# Reading a nanobody's interface with a lipoyl-binding domain

The target is a lipoyl-binding domain-containing protein from Actinomycetes.

Target sequence: MGDVVPVKMPKLTMAATEATFLEWLVEDGAAVAEGEPIYTVATDKVENEVESPATGTLRHGDAEPETDYPVGTQLGMIETR

Starting nanobody, numbered sequentially along the chain: QWQLVESGGGLVQAGGSLRLSCTASGFTVSDHAMGWYRQTAGNEREWVAFIFTRGKTLYADSVKGRFTISRDNAKNTVYLQMNSLKPEDTAVYYCATSLGPDDDGLSWGQGTPVTVSS

Folding the sequences together gives this model.
């Protein structure tokens, strides 16, 4: 049975309504642990690594590098057991 | 407010096909990753298929090659084409998406039942 945990654009600051997706740090289909950095994003002034919300297999969505997405946009998923 | 309405379920013999529809109101389906889930009696809902905002699709291993997710943006509708149906595909099928930035809960409809007879 394939449960999923969505990987979403995080709210990096209280005022932010979107952020820029930069790149995945972990390849599609690779195993990740909860808390492991899996992608980078940017706001006006700061790049951030975003950590996996769960342990499982990372599945990339289709976000484009250097493209803005609203907070809450699903960028991928973690397939768990 | 938002709404998701699934339709197209029914009774079909093994080997047959059905096309499920999920029509959204209150938001635009192409702005969100949209998914199909299913639930059999006594079990948790399980993921079946996703379509992401740019059109990338993902499928659970159990349905790969048999099911196809697609969308029609003019109708604000997501489809699940189910071919080569098996009795184990019997379930209530739900369309769902996450509309909030945190897991404020999945937003989904009432479901459409599918029964595959042998």
């Amino acid at each position: 049975m394939g449960d999923v945990v969505p990987v979403k654009m995080p709210k990096l600051t209280m005022a932010a309504t979107e952020a820029t997706f930069l790149e995945w740090l972990v390849e599609d289909g690779a195993a990740v642990a909860e808390g492991e950095p899996i992608y980078t994003v940017a706001t006006d002034k700061v790049e951030n690594e975003v950590e996996s919300p769960a342990t499982g297999t990372l599945r990339h969505g289709d976000a484009e590098p250097e493209t803005d997405y609203p907070v809450g946009t699903q960028l991928g998923m973690i397939e768990t057991r | 407010q938002w709404q998701l309405v699934e339709s197209g379920g029914g009774l079909v013999q093994a080997g047959g096909s059905l096309r499920l529809s999920c029509t959204a109101s209150g938001f635009t389906v192409s702005d969100h990753a949209m998914g199909w889930y299913r639930q059999t009696a006594g079990n948790e809902r399980e993921w079946v298929a996703f379509i992401f905002t740019r059109g990338k699709t993902l499928y659970a291993d159990s349905v790969k090659g048999r099911f196809t997710i697609s969308r029609d943006n003019a109708k604000n509708t997501v489809y699940l084409q189910m071919n080569s149906l098996k009795p184990e595909d019997t379930a209530v099928y739900y369309c769902a998406t996450s509309l909030g930035p945190d897991d404020d809960g999945l937003s989904w409809g009432q479901g459409t039942p599918v029964t595959v007879s042998s």

Nothing here is measured in a lab: both the structures and the effects on binding are computational predictions.

## CDR3 and its neighboring loops

The first variant changes the binder's aspartate 103 and aspartate 104 to asparagine, and it is predicted to bind better than the starting design. Position 103 still only grazes target Lys8, while 104, previously without a steady contact, now brushes target Val5, Pro6 and Pro53. Binder Ser98 loses its hydrogen bond to Lys8. These contacts hardly explain the gain, though removing adjacent negative charges may ease repulsion within CDR3. This variant becomes the template, the best design so far, on which further changes are made.

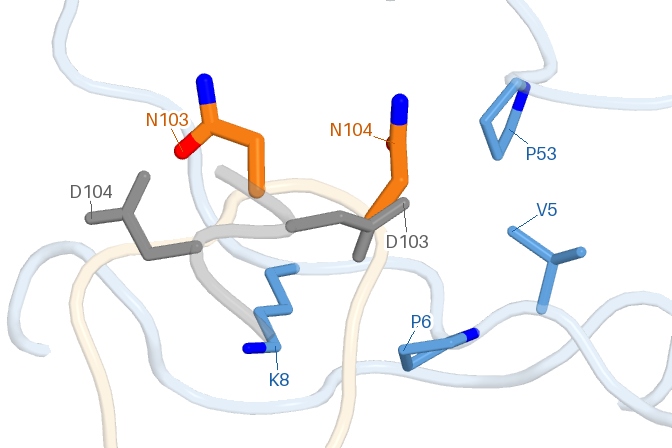
Aspartates 103 and 104 to asparagine, with old side chains in gray, new ones in orange and target Val5, Pro6, Lys8 and Pro53 in blue. These views use one predicted model apiece and draw its polar contacts as dashes; the text goes by what most predictions agree on, which may be fewer bonds.

If the binder takes phenylalanine 52 to asparagine and glycine 105 to tryptophan, the complex is expected to form far less readily. In the template, Phe52 lies against target Gly61, Gln74 and Gly76, and the backbone of Gly105 hydrogen-bonds to target Lys8. The variant cannot be placed reliably. Losing a flat ring over the target's glycines or adding bulk to CDR3 could each be responsible.

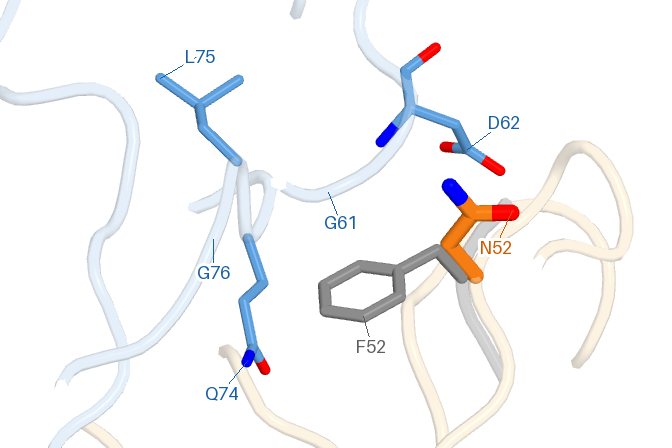
Phenylalanine 52 to asparagine, overlaid on the template's pose beside target Gly61, Gln74 and Gly76.

For alanine 33 to tyrosine with asparagine 103 to glutamine, the computed verdict is strongly detrimental. The small Ala33 of CDR1 rests against target Gln74, whereas Asn103 only skims target Lys8. No convincing complex emerges. A tyrosine may not fit where a methyl group does, but the two changes are not separated.

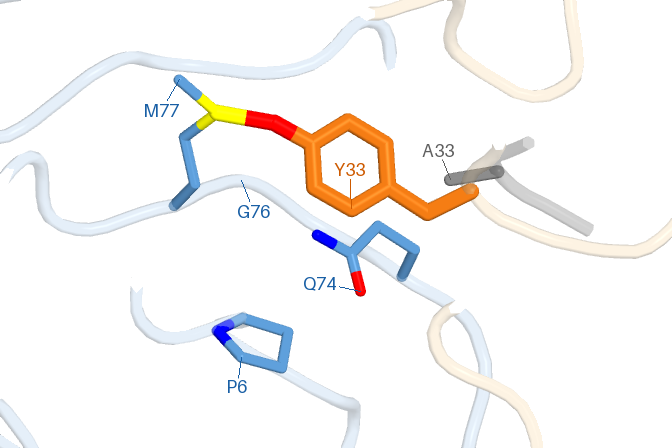
Alanine 33 to tyrosine, near target Pro6, Gln74, Gly76 and Met77.

## CDR2 beside target Asp62

Changing lysine 56 to glycine seems, in the model, to help binding. Lys56 forms a salt bridge with target Asp28, hydrogen-bonds to the backbone of target His60 and leans on target Asp62. Glycine keeps only the backbone hydrogen bond to Asp62. Elsewhere, binder Trp47 gains a hydrogen bond to target Glu79, binder Arg54 meets target Tyr69, and binder Ser98 regains target Lys8. Glycine's flexibility may let the binder settle in a way that outweighs the lost salt bridge. This is the new template.

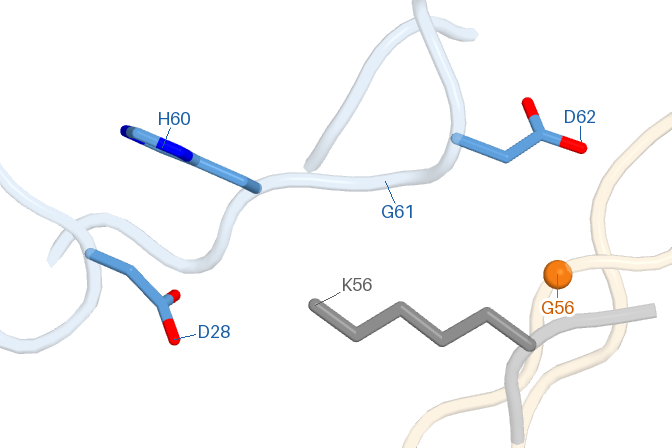
Lysine 56 to glycine, with target Asp28, His60, Gly61 and Asp62.

Threonine 53 to tyrosine, together with leucine 99 to valine, appears highly detrimental to predicted binding. Thr53 lightly touches target Asp62 and Thr73, while the tyrosine presses against target Tyr69 and Thr73. Val99 gives up leucine's faint contact with target Lys8, which also trades a hydrogen bond with binder Ser98 for one with binder Asn103. The added packing may come at a cost to loop shape.

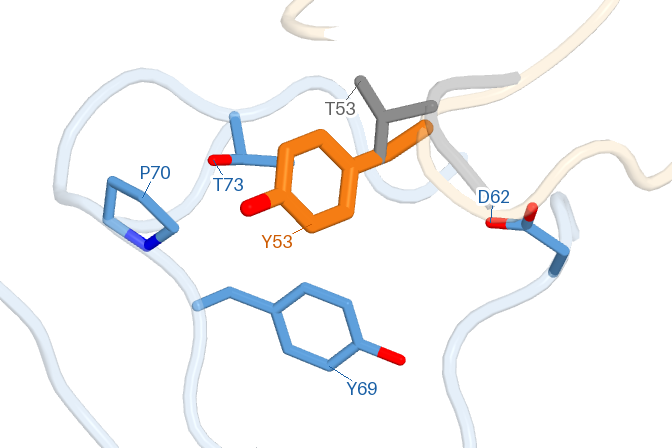
Threonine 53 to tyrosine, beside target Asp62, Tyr69, Pro70 and Thr73.

## CDR3 along target Lys8, with CDR1 and CDR2

Carrying alanine 33 to asparagine and asparagine 103 to valine, the binder forms a modelled interaction far weaker than the template's. In the current template, Asn103 sits against target Pro6 and Pro53 and hydrogen-bonds to the backbone of target Lys8, a bond that valine's side chain cannot make. Asn33 might also crowd target Gln74. With no dependable structure for the variant, both explanations stay open.

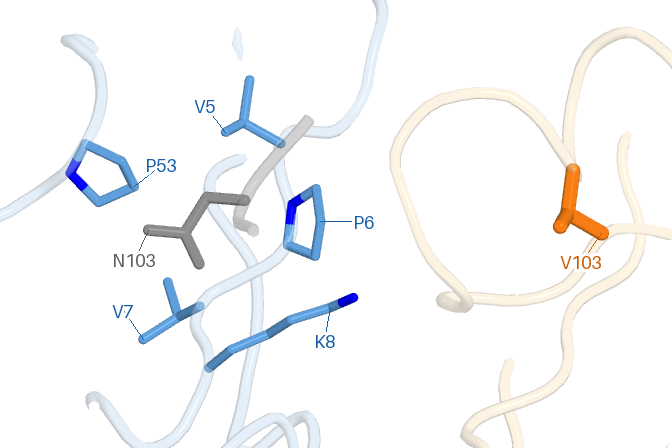
Asparagine 103 to valine, overlaid on the template's pose near target Pro6, Lys8 and Pro53.

Relative to the template, arginine 54 to lysine plus asparagine 103 to aspartate is predicted to bind worse. Lys54 keeps arginine's contacts with target Asp62 and Tyr69 and adds target Glu64. Asp103 bonds to target Lys8 through its own backbone but no longer rests on target Pro6 and Pro53. Binder Ser98 and Asp102 lose backbone hydrogen bonds to Lys8, and new packing by binder Pro101 and Asn104 apparently does not compensate.

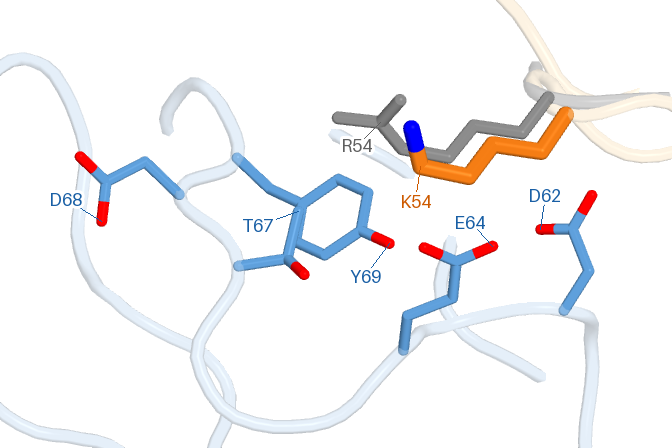
Arginine 54 to lysine, among target Asp62, Glu64 and Tyr69.

With phenylalanine 52 to asparagine and proline 101 to alanine, the complex is expected to form much less readily. Phe52 covers target Gly61, Asp62, Gln74 and Gly76, while Pro101 merely brushes target Lys8 and Gly72. Both variants containing Asn52 lack a credible binding position, which points toward the missing ring, although neither tests it alone.

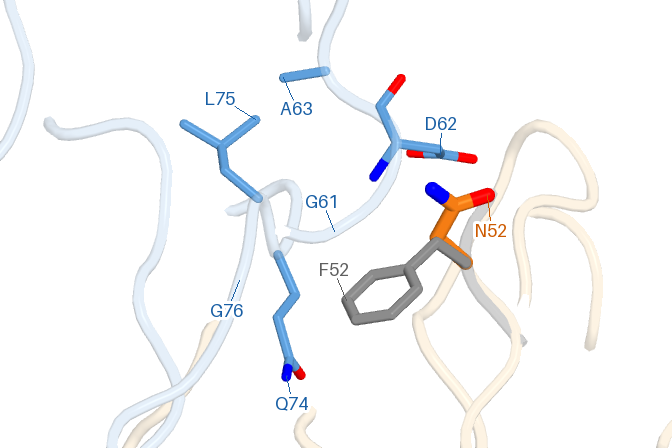
Phenylalanine 52 to asparagine, superimposed on the template's pose with target Gly61, Asp62, Gln74 and Gly76.

Glycine 100 to aspartate with asparagine 103 to aspartate is computed to be beneficial. Position 100 keeps its backbone hydrogen bond to target Lys8. As in the earlier Asp103 variant, the backbone at 103 bonds to Lys8, binder Asn104 settles on target Pro6, and binder Ser98 and Asp102 lose their backbone bonds. Such similar contacts do not explain the opposite outcomes, which suggests that the accompanying change matters. Both aspartates enter the template, returning 103 to its starting residue.

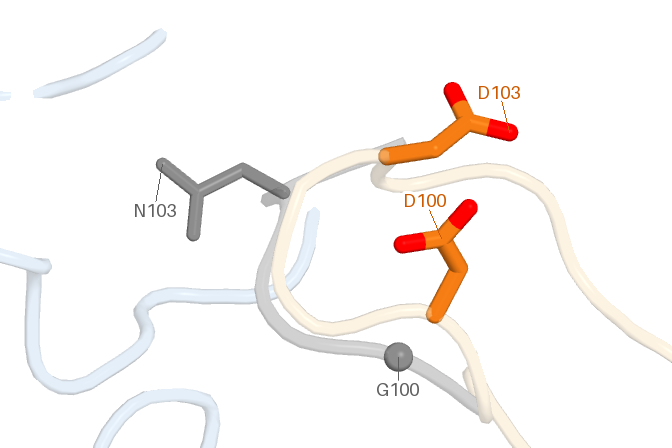
Glycine 100 and asparagine 103 to aspartate, with the old binder overlaid on the new pose.

## CDR2 from Phe52 to Leu58

On its own, threonine 53 to serine seems to hurt predicted binding badly. Thr53 makes only glancing contact with target Asp62, Tyr69 and Thr73, and serine retains the touches on Asp62 and Thr73. So small a difference does not account for the drop. Threonine's branched side chain may help hold CDR2 in shape.

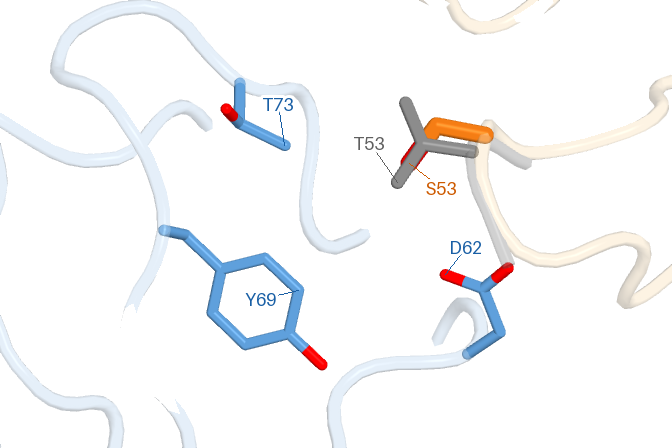
Threonine 53 to serine, near target Asp62, Tyr69 and Thr73.

Leucine 58 to tyrosine, paired with proline 101 to tyrosine, appears very detrimental in the calculation. Leu58 nestles against target Arg59 and Met77, and Pro101 skims target Lys8, Val71 and Gly72. The variant has no well-defined place on the target. A ring may be too large at 58, or CDR3 may need proline's rigidity.

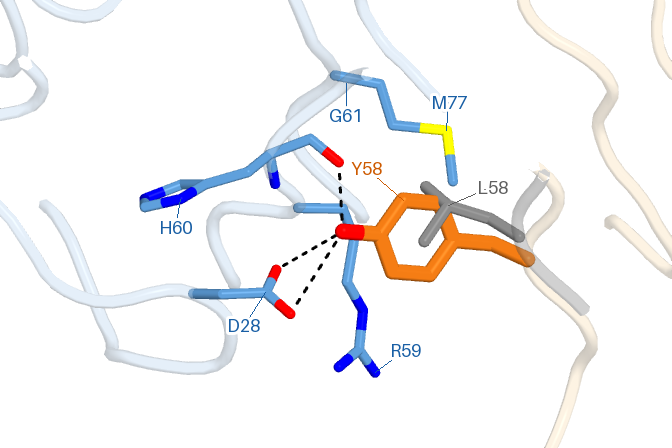
Leucine 58 to tyrosine, beside target Arg59, His60 and Met77.

A binder carrying glycine 55 to arginine and proline 101 to threonine has a much weaker predicted interaction than the template. The backbone of Gly55 hydrogen-bonds to target Asp62, while Pro101 makes only light contacts. Arginine might look like a natural partner for that aspartate, yet no reliable complex results. The CDR2 turn may need glycine's backbone freedom, though losing the proline could matter too.

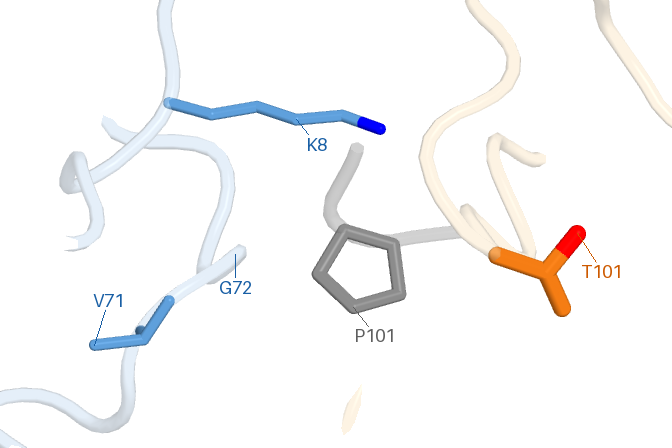
Proline 101 to threonine, overlaid on the template's pose by target Lys8, Val71 and Gly72.

Leucine 58 to tryptophan with proline 101 to glutamine is predicted to bind far worse than the template. Again the binder's placement is uncertain, so there are no new contacts to read. Tryptophan is hydrophobic but may overfill leucine's spot against target Arg59 and Met77. Its effect cannot be separated from the loss of Pro101.

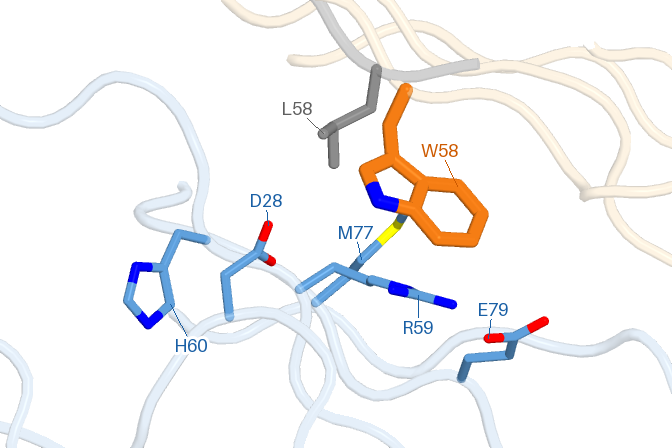
Leucine 58 to tryptophan, near target Arg59, Met77 and Glu79.

If the changes are phenylalanine 52 to tyrosine and glycine 56 to threonine, the modelled complex forms far less readily. Phe52 fits against target Gly61, Asp62, Gln74, Leu75 and Gly76, possibly leaving no room for a hydroxyl. Threonine could restrict the backbone at 56, which bonds to target Asp62. The variant yields no trustworthy arrangement to tell these ideas apart.

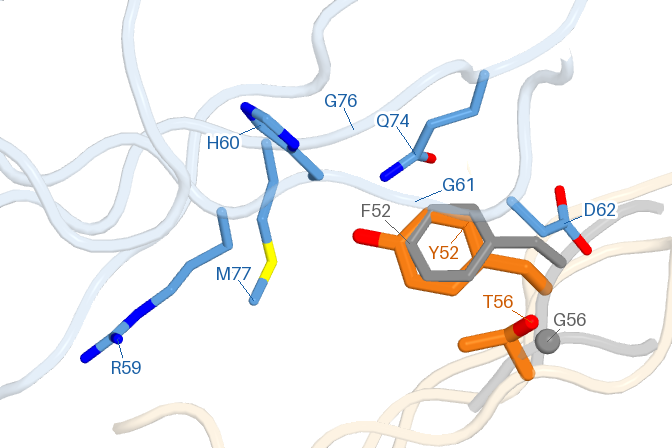
Phenylalanine 52 to tyrosine and glycine 56 to threonine, with target Gly61, Asp62, Gln74 and Gly76.

## The target strand around Val4 and Pro6

For phenylalanine 50 to glutamine with aspartate 100 to tryptophan, the predicted effect is detrimental. Phe50 spans target Val4 and Met77, but glutamine reaches only Met77. Binder Tyr37 picks up Val4, and binder Trp47 loses its hydrogen bond to target Glu79. Trp100 preserves the backbone bond to target Lys8, so reduced hydrophobic packing at 50 is the likelier cause.

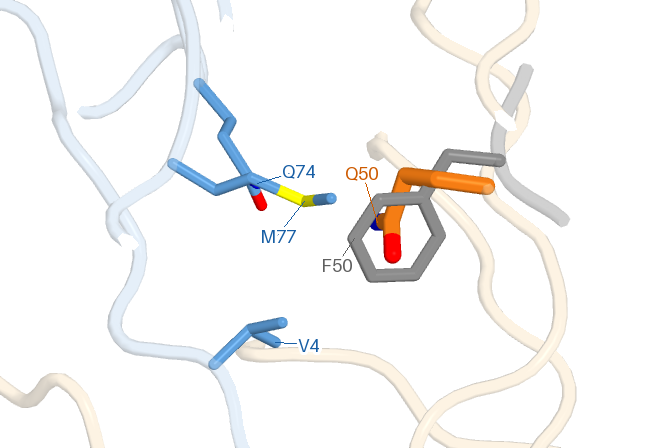
Phenylalanine 50 to glutamine, facing target Val4, Gln74 and Met77.

Changing asparagine 104 to threonine and glycine 105 to lysine seems not to matter for computed binding. Thr104 keeps the contact with target Pro6 and adds target Val5, while neither residue at 105 engages the target steadily. This edge of the interface appears to tolerate some variety, and the template stays as it is.

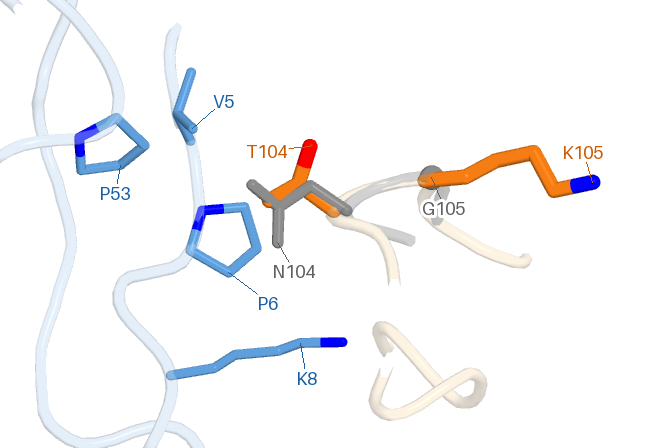
Asparagine 104 to threonine and glycine 105 to lysine, near target Val5, Pro6, Lys8 and Pro53.

## CDR2 across target Met77 and Asp62

Leucine 58 to aspartate with aspartate 100 to phenylalanine appears severely detrimental to predicted binding. The template's Leu58 lies on target Arg59 and Met77, and its Asp100 holds target Lys8 through the backbone. The variant finds no clear binding position. Although aspartate could pair with Arg59, it removes nonpolar surface beside Met77. The phenylalanine may contribute as well.

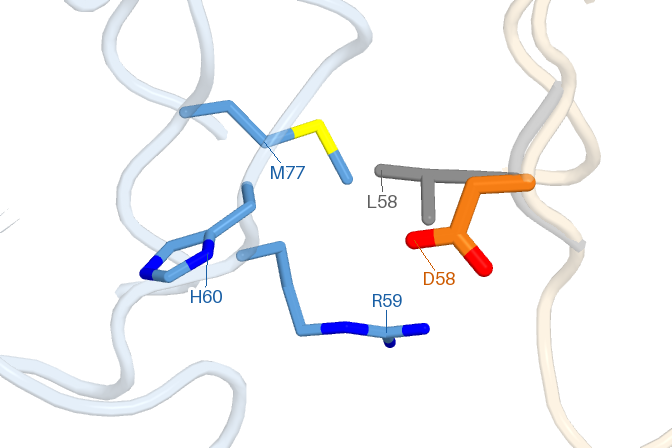
Leucine 58 to aspartate, overlaid on the template's pose beside target Arg59, His60 and Met77.

With aspartate 31 to threonine and glycine 56 to serine, the binder's modelled interaction is far weaker than the template's. Position 31 has no stable target contact either way. Ser56 keeps the backbone bond to target Asp62 and adds packing and a side-chain hydrogen bond there. However, binder Phe52 loses Asp62 and binder Arg54 loses target Tyr69. Even a small side chain at 56 may displace its neighbors, though an indirect effect from 31 is possible.

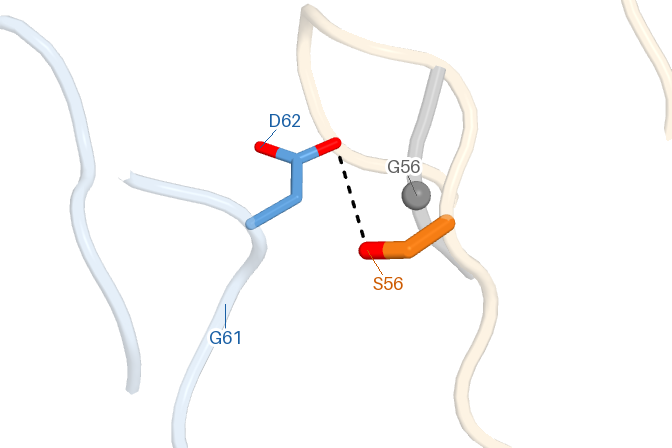
Glycine 56 to serine, next to target Gly61 and Asp62.

Compared with the template, phenylalanine 50 to histidine is expected to bind worse. Like glutamine, histidine keeps target Met77 but lets go of target Val4. Binder Tyr37 again meets Val4, and binder Trp47 again loses its hydrogen bond to target Glu79. New contacts from binder Phe52 and Tyr59 do not make up the difference. This single change suggests that the site prefers a larger, nonpolar ring.

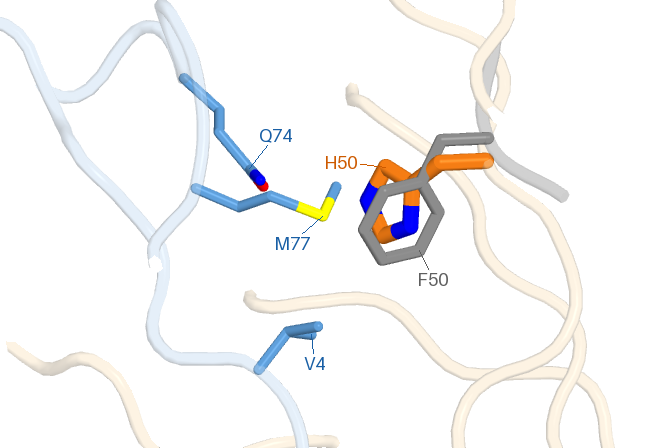
Phenylalanine 50 to histidine, facing target Val4, Gln74 and Met77.

## The whole interface

The best design overall differs from the start by lysine 56 to glycine, glycine 100 to aspartate and aspartate 104 to asparagine. It is predicted to bind far better than the starting nanobody, with a confidently modelled interface.

Final sequence: QWQLVESGGGLVQAGGSLRLSCTASGFTVSDHAMGWYRQTAGNEREWVAFIFTRGGTLYADSVKGRFTISRDNAKNTVYLQMNSLKPEDTAVYYCATSLDPDDNGLSWGQGTPVTVSS

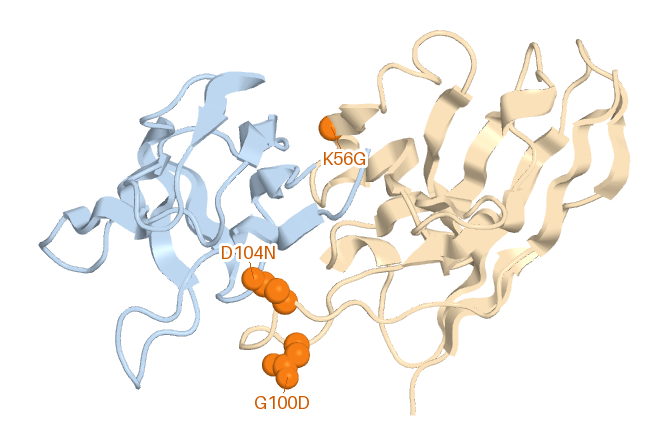
The final complex, with the target in pale blue, the binder in pale orange and side chains that differ from the start as orange spheres.

The predictions favor a binder with a closely fitted hydrophobic center. Binder Trp47 and Phe50 cover target Val4 and Met77, binder Leu58 meets target Arg59 and Met77, and binder Phe52 lies over target Gly61, Gln74 and Gly76. Beside them, the binder's small Ala33 tucks against Gln74.

Around that center, the favored design relies largely on backbone hydrogen bonds. Binder Arg54, Gly55 and Gly56 hold target Asp62, with glycine preferred at 56 and threonine at neighboring 53. Binder Asp100 and Asp103 hold target Lys8, and asparagine or threonine at 104 rests on target Pro6.

The predictions argue against polar replacements at binder position 50 and against trimming Thr53. On the less certain evidence of paired changes, they also discourage enlarging Ala33, Gly55 or Gly56, or replacing Phe52, Leu58 or Pro101. An extra salt bridge or hydrogen bond seems worth little here if it disturbs how the loops lie against the target.